Side-chain changes in a nanobody against a DUF192 protein

A binder that covers a mixed protein surface must bury its oily side chains while compensating the polar groups that lose their water. This site, on a DUF192 domain-containing protein from Candidatus Altarchaeota, poses that problem mostly on loops, where phenylalanine, leucine and methionine lie among backbone groups and charged residues.

Target sequence: MTNKTQDFAISENAKLADSFFGRFRGLMLSAPKDIVLVSPKETIAHSSIHMLFMRFPIDVIWLSSEMVVVDIQRKLKPNTMKISKPQKAAKYVVEIGHGDAGKTKIGDTLGFI

Starting nanobody sequence: QVQLQESGGGLVQPGGSLRLSCAASGFTGNDGYLSWVRQAPGEGREWVSSIKLSDGGIYYADSVKGRFTIARDNVKNTLYLLMDSLKSDDTAVYYCAKINFLMFFGPMTVYWGQGTQVTVSS

Structure prediction before any mutation:
Amino acid sequence: MTNKTQDFAISENAKLADSFFGRFRGLMLSAPKDIVLVSPKETIAHSSIHMLFMRFPIDVIWLSSEMVVVDIQRKLKPNTMKISKPQKAAKYVVEIGHGDAGKTKIGDTLGFI
Amino acid sequence: QVQLQESGGGLVQPGGSLRLSCAASGFTGNDGYLSWVRQAPGEGREWVSSIKLSDGGIYYADSVKGRFTIARDNVKNTLYLLMDSLKSDDTAVYYCAKINFLMFFGPMTVYWGQGTQVTVSS
Repeated sequence: MTNKTQDFAISENAKLADSFFGRFRGLMLSAPKDIVLVSPKETIAHSSIHMLFMRFPIDVIWLSSEMVVVDIQRKLKPNTMKISKPQKAAKYVVEIGHGDAGKTKIGDTLGFI
Repeated sequence: QVQLQESGGGLVQPGGSLRLSCAASGFTGNDGYLSWVRQAPGEGREWVSSIKLSDGGIYYADSVKGRFTIARDNVKNTLYLLMDSLKSDDTAVYYCAKINFLMFFGPMTVYWGQGTQVTVSS
């Protein structure tokens, strides 16, 4: 995952999880890694996430269908009972467990490696 | 209607043990998780342990693994939390909860008990 607007790599190992299992699980019960998830629907509600069964903190980047950053939340604590909602509807959710989002900000355009 | 009522909280010394109970009723089917969640003073609620109702799968937060044991008595419809090797940072209100979600995304519905206080005095 690269930040095209600021020209740096956010994660060299973040891959799109396209399996049915990846949509149900995300990084629950996993070792630290980076992943890109596709929300079921591009809405605030369907791109909202929970931190149950997580084992490590993550940075979260919400992306529109055009790969534009619509929200970022940093160092989300594992096993909190709060739903994390983006401020705008998102198609993609980047979860970074190994590293951080760096200088990425709302309005940046990202891309796959 | 989901009804959850905790009991068994109290004051214990570090290294001590305590058993929490939750009378759990009013749900049908096998969806979701019967759970323990705790809230330390001035903090948000933190998940502790769950039993998945569909298959009996048992899960613990890393902070309690090896010290706490969750169990369910299906005949009495009672959820237990056996807490051993208690530390001062285990001091919290402990809630019995029924947690429903299907996937990582989207809504999570939680039914809460009233809570029971556990205090580990140093």

All structures and outcomes here were computed, not measured. Each design in this ranked series was made from the running best and compared with it. Numbering runs sequentially along each chain and follows no antibody scheme.

In the starting model, the binder's third variable loop, CDR3, supplied much of the interface through Ile99, Phe101, Met103, Phe104, Phe105, Gly106 and Met108. Its framework residues Val37, Arg45 and Trp112 gathered around target Met81, Trp47 lay against target Leu52, Phe53 and Asn79, and Asp62 formed a salt bridge with target Arg55.

The S50V/L102M variant was predicted to bind worse and was dropped. Binder Ser50 in CDR2 and Leu102 in CDR3 had only grazed target Phe53 and Phe24, respectively. The variant could not be placed reliably, so contacts did not explain the loss.

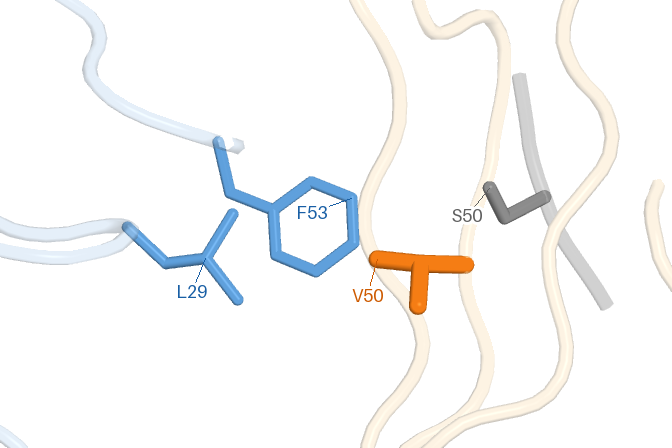
S50V is shown near target Leu29 and Phe53, with the old side chain gray, the new one orange and target residues blue. These views use one predicted model apiece and draw its polar contacts as dashes; only those that persist from model to model count as bonds in the text.

Next came F104Y, which was predicted to bind more strongly and became the running best. Binder Phe104 had rested against target Arg25, Leu37, Ile49 and Glu95, with a backbone hydrogen bond to Phe24. Tyrosine kept these, added contact with target Gly26, Met28 and His50, and hydrogen-bonded to Glu95. Its hydroxyl probably supplied the polar partner that a bare ring could not offer this carboxylate.

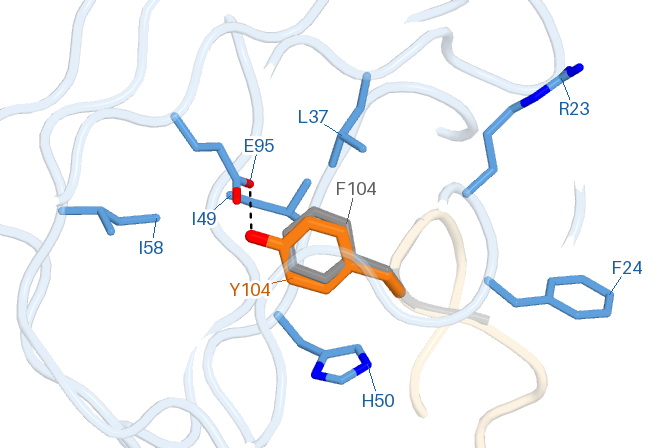
F104Y is shown among target Phe24, Leu37, Ile49, His50 and Glu95.

The Y104W/G106K variant, built from that design, was modelled as a far weaker binder. It removed the new hydroxyl and put lysine where binder Gly106 had paired with the backbone of target Ser48. No dependable pose emerged, leaving the bulk of tryptophan and the charge of lysine as possible causes.

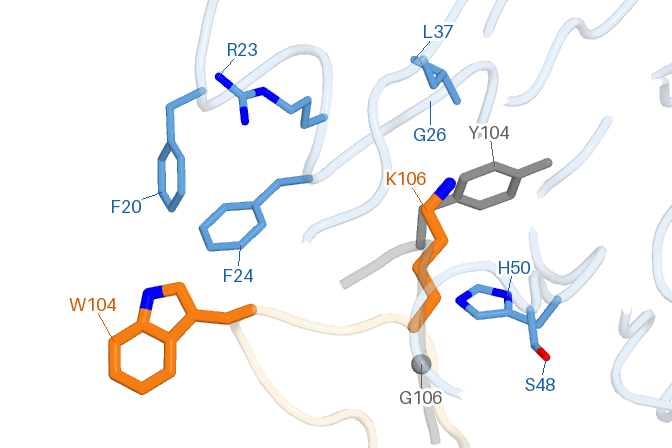
Y104W/G106K is laid onto the earlier design's pose, near target Phe24, Leu37, Ser48 and His50.

For Y104F/F105R, the predicted interface was worse than that of the running best. Binder Phe105 had occupied a largely nonpolar patch including target Leu37, Val38, Pro40, Ile49 and Val93. Arginine may suit that patch poorly, but the variant's placement was uncertain, and it also undid the favorable tyrosine change.

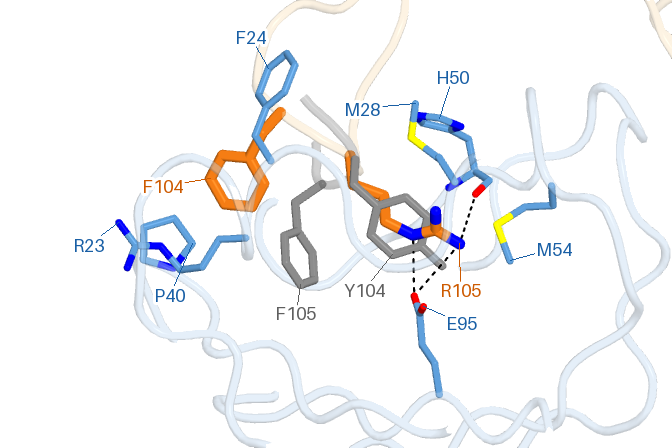
Y104F/F105R is shown with target Arg23, Phe24, Pro40, His50 and Glu95.

The F101Y/Y104R variant was set aside, with weaker predicted binding. Binder Arg104 formed a salt bridge with target Glu95 and a hydrogen bond to the His50 backbone. However, Tyr101 lost the phenylalanine's hold on target His50, Leu52 and Phe53, and binder Ile99 left target Met81. The lost packing may have outweighed the new charge pair.

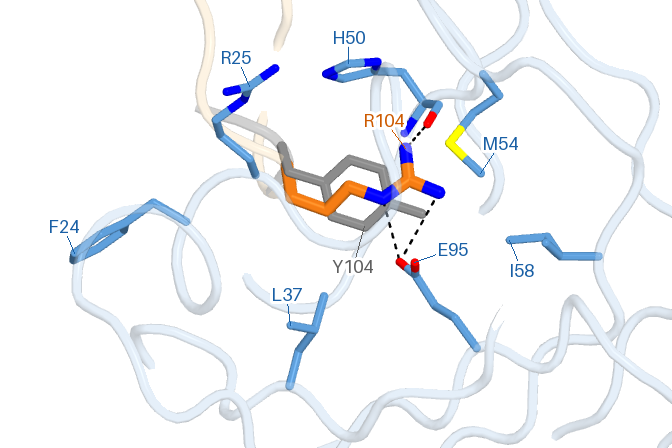
Y104R is shown with target Phe24, Arg25, His50 and Glu95.

On evaluation, Y59I/F101I was expected to bind more weakly than the running best. Binder position 59, in CDR2, traded target Leu29 for Phe53, while Ile101 kept only target His50. Isoleucine probably could not cover as much surface as the ring at 101, although either change could have contributed.

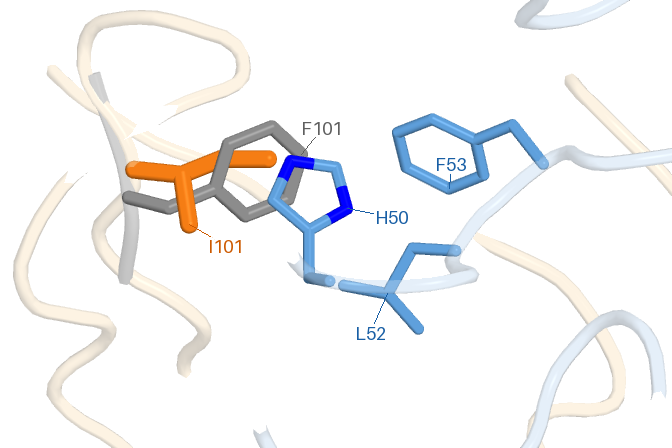
F101I is shown beside target His50, Leu52 and Phe53.

The Y59L/L102R variant was the stronger binder in the prediction, and both changes were carried forward. Binder Leu59 reached target Leu29 and Phe53, where tyrosine had met only Leu29. Arg102 brushed target Phe24, replacing a leucine with no consistent contact. Bridging two hydrophobic side chains was a plausible benefit, but neither change was tested alone.

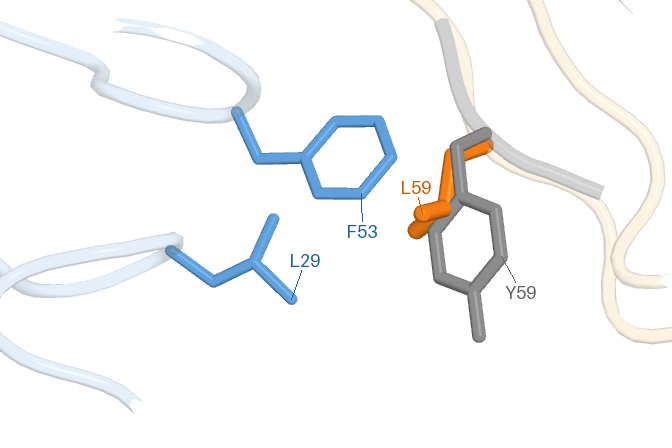
Y59L is shown beside target Leu29 and Phe53.

The computed interface for I99V/M103T was far worse than that of the running best. Binder Val99, one carbon smaller than isoleucine, only skimmed target Leu52 and Met81. Thr103 retained methionine's contact with target Phe24 and its backbone hydrogen bond to His50. Looser packing at 99, or a branched threonine restricting the loop, might account for the drop.

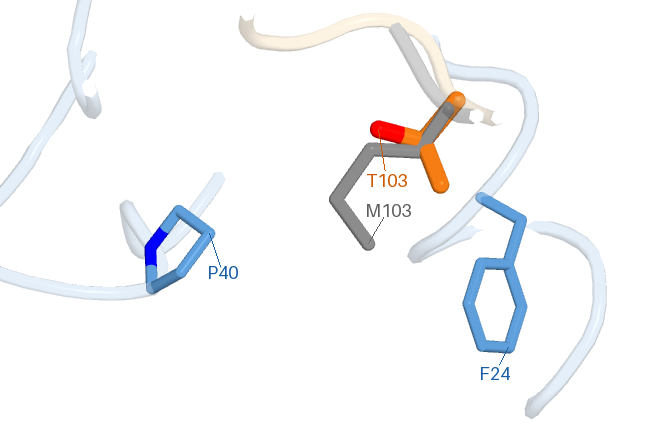
M103T is shown with target Phe24 and Pro40.

The S50G/Y104H variant was a keeper, predicted to bind better. Binder Gly50 gave up a marginal contact with target Phe53. His104 covered less of the target than tyrosine had, yet kept the hydrogen bonds to Phe24 and Glu95 and added bonds to the His50 backbone. Binder Val110 also settled against target Met81. Richer hydrogen bonding may have helped, though the glycine's share was unknown.

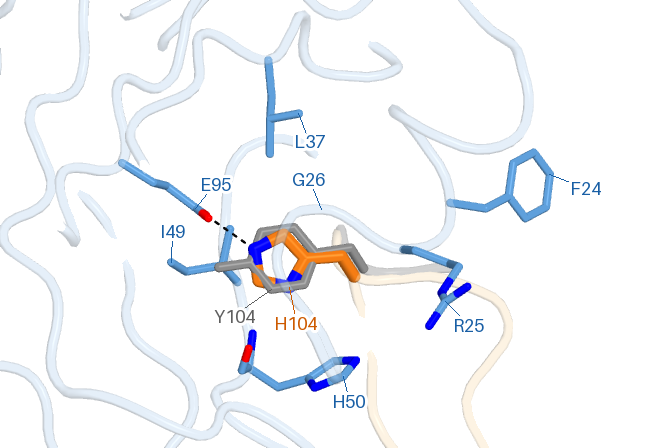
Y104H is shown among target Phe24, Gly26, Ile49, His50 and Glu95.

V110I was evaluated next and was predicted to bind about as strongly as the running best, which kept its valine. Both side chains at this CDR3 position lay against target Met81, and the extra carbon found no new partner.

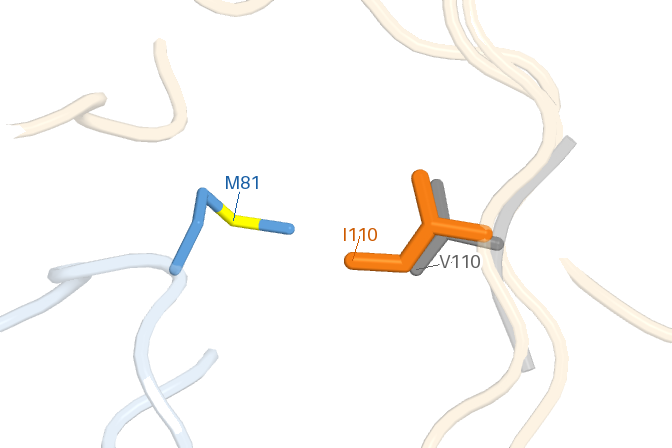
V110I is shown beside target Met81.

The R102Y variant was modelled as neither stronger nor weaker, so arginine stayed. Tyrosine leaned more fully on target Phe24, and binder His104 gained contact with target Arg25. The added contact brought no evident advantage.

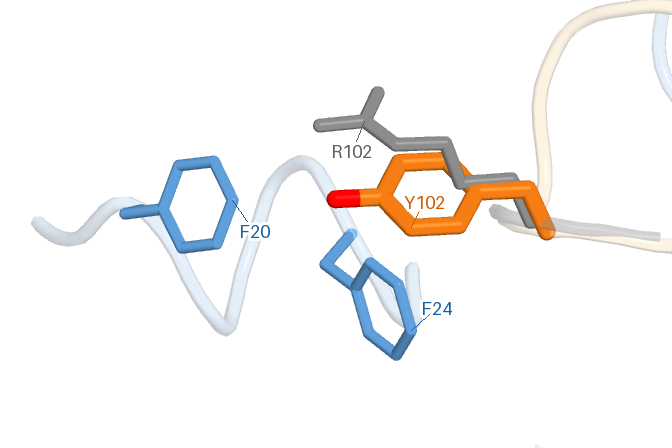
R102Y is shown beside target Phe20 and Phe24.

With G32A/F105L, the interface was expected to be worse than that of the running best. Binder position 32, in CDR1, had no stable target contact either way. Leu105 gained a backbone hydrogen bond with target Arg23 but lost Leu37, Val38, Pro40, Ile49 and Val93. Leaving that patch was the likelier cost, although alanine could have acted indirectly.

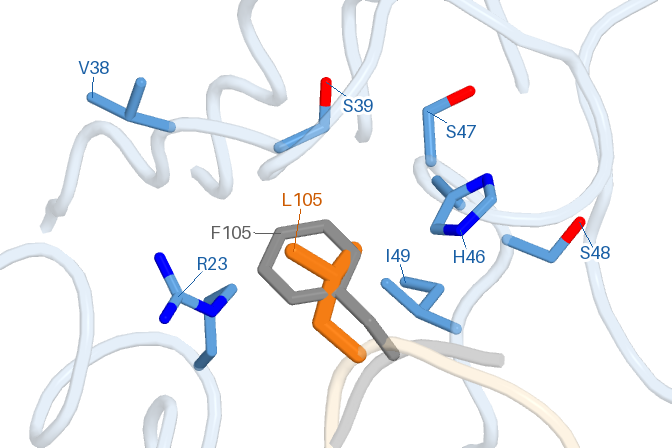
F105L is shown with target Arg23, Val38, Ser39, His46 and Ile49.

The G106M variant was predicted to bind better and was kept. Binder Met106 preserved glycine's backbone hydrogen bond with target Ser48 and added packing against Ser48 and Ile83. Its flexible, nonpolar side chain apparently filled space that glycine had left open, enough to offset binder Phe101 losing target Met28 and binder Met108 losing target Met81.

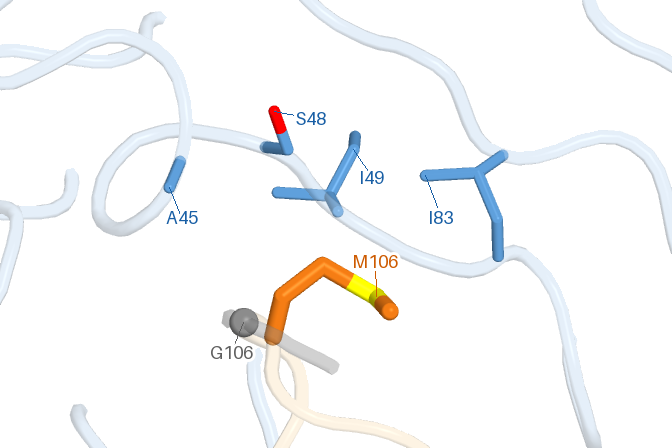
G106M is shown with target Ala45, Ser48, Ile49 and Ile83.

F105Q/M108T followed, with predicted binding far weaker than that of the running best. Binder Phe105 had covered the nonpolar patch around target Leu37, and Met108 had lain on target His50 and Leu52. Making both polar probably sacrificed hydrophobic burial, but there was no trustworthy pose to confirm it.

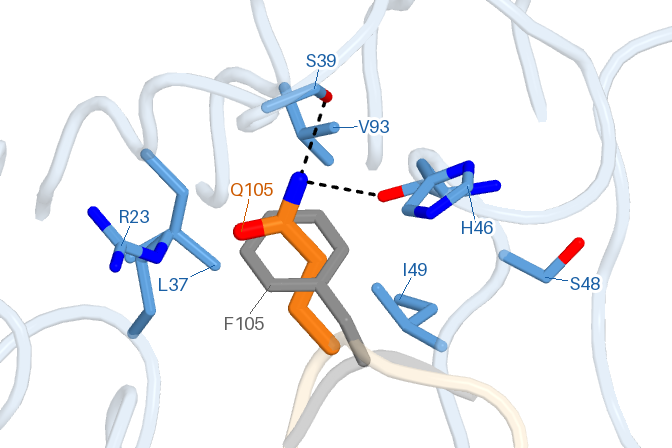
F105Q is shown with target Leu37, Ser39, His46, Ile49 and Val93.

The F101L/M103Y variant came out as a much weaker binder in the model. Binder Leu101 still met target His50, Leu52 and Phe53, and Tyr103 kept methionine's links to target Phe24 and His50. Only the contact between binder Ile99 and target Met81 disappeared, which left so large a loss mostly unexplained.

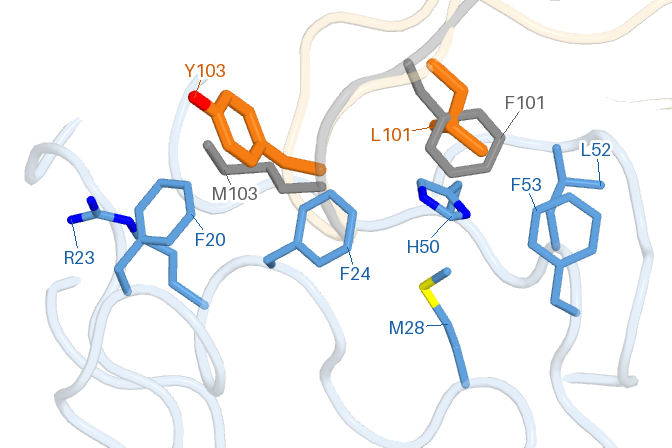
F101L/M103Y is shown with target Phe24, His50, Leu52 and Phe53.

The predicted interface for F105N/M106Y fell far below that of the running best. Binder Asn105 exchanged the ring's packing for a hydrogen bond to the backbone of target His46. Tyr106 shifted to target Pro40 and His46, losing Ile83 and the backbone bond with Ser48. Together, the changes seemed to unseat this stretch of CDR3.

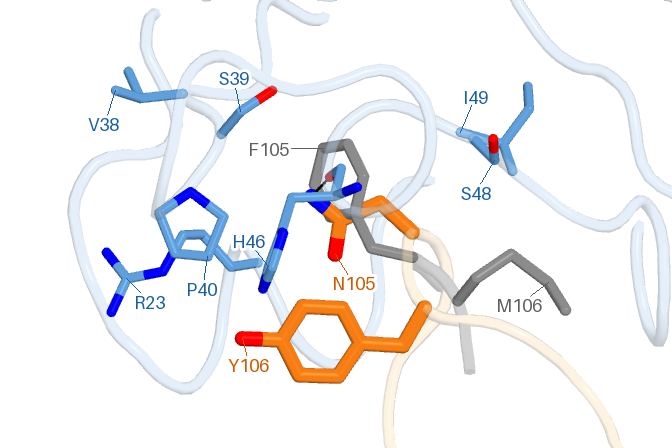
F105N/M106Y is shown with target Pro40, His46, Ser48 and Ile49.

The Y33H/F101I variant was dropped, with far worse predicted binding. Binder His33, in CDR1, lay on target Phe53 as tyrosine had, but Ile101 lost target Leu52 and Ile99 lost target Met81. This fitted a preference for phenylalanine at 101, without ruling out a cost from the more polar histidine.

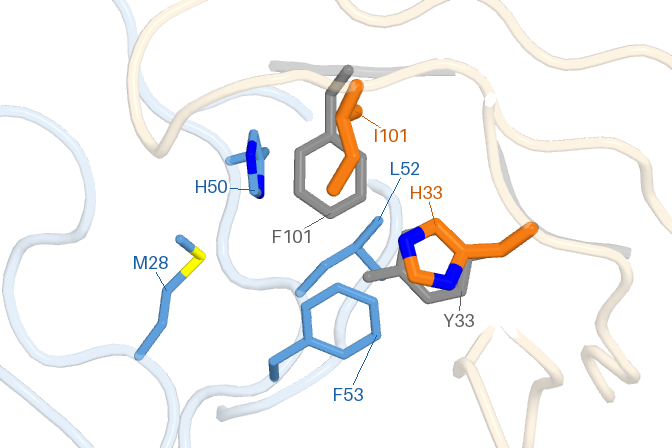
Y33H/F101I is shown with target Met28, His50, Leu52 and Phe53.

When evaluated, L59M/R102L was predicted to bind far more weakly than the running best. Binder Met59 kept target Phe53 but lost Leu29, and Leu102 lost arginine's light touch on target Phe24. The result supported keeping Leu59 and Arg102 together, though these modest contact changes hardly explained its size.

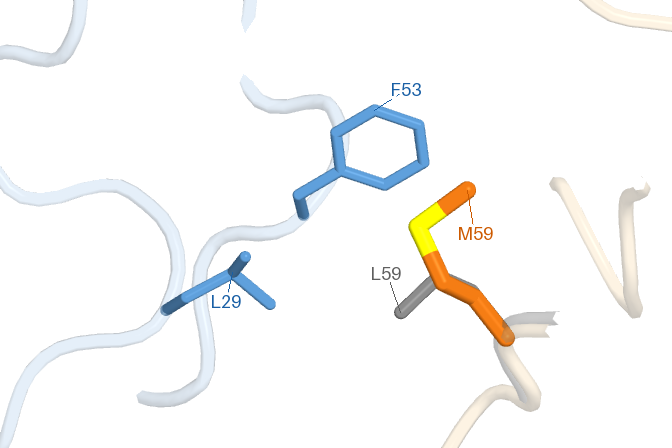
L59M is shown beside target Leu29 and Phe53.

The best design overall carried S50G/Y59L/L102R/F104H/G106M relative to the start. Its predicted binding was far better than the start's, and its interface was modelled with confidence.

Final sequence: QVQLQESGGGLVQPGGSLRLSCAASGFTGNDGYLSWVRQAPGEGREWVSGIKLSDGGILYADSVKGRFTIARDNVKNTLYLLMDSLKSDDTAVYYCAKINFRMHFMPMTVYWGQGTQVTVSS

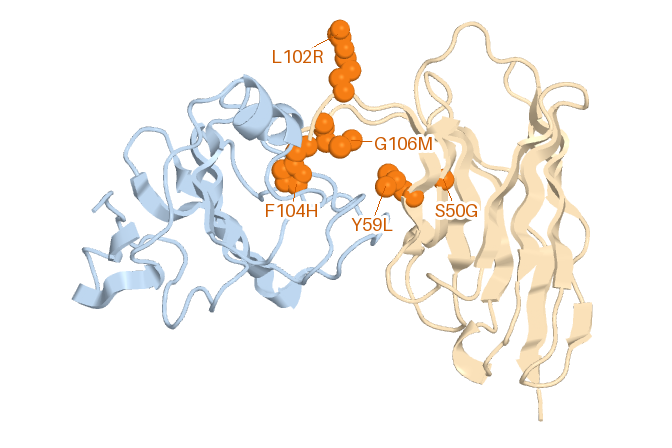
The whole final complex is shown with the target pale blue, the binder pale orange and side chains that differ from the start as orange spheres.

For this target, the predictions favor a largely hydrophobic CDR3 with a polar ring at binder position 104, tyrosine or histidine, able to hydrogen-bond to target Glu95. They favor binder Phe105 on the patch around target Leu37, Ile49 and Val93, binder Phe101 across target His50, Leu52 and Phe53, and binder Met106 reaching target Ile83 while its backbone pairs with Ser48. The best design also retained Ile99, Met103, Met108 and the framework contacts around target Met81, and combined Arg102 with a Leu59 spanning target Leu29 and Phe53.

The predictions argue against smaller or more polar replacements for the binder's phenylalanines at 101 and 105, and against shortening Ile99, although all of these were tested alongside other changes. They show no benefit from tyrosine at 102 or isoleucine at 110. Overall, they favor covering the target's nonpolar patches while preserving hydrogen bonds to its loop backbone and to Glu95.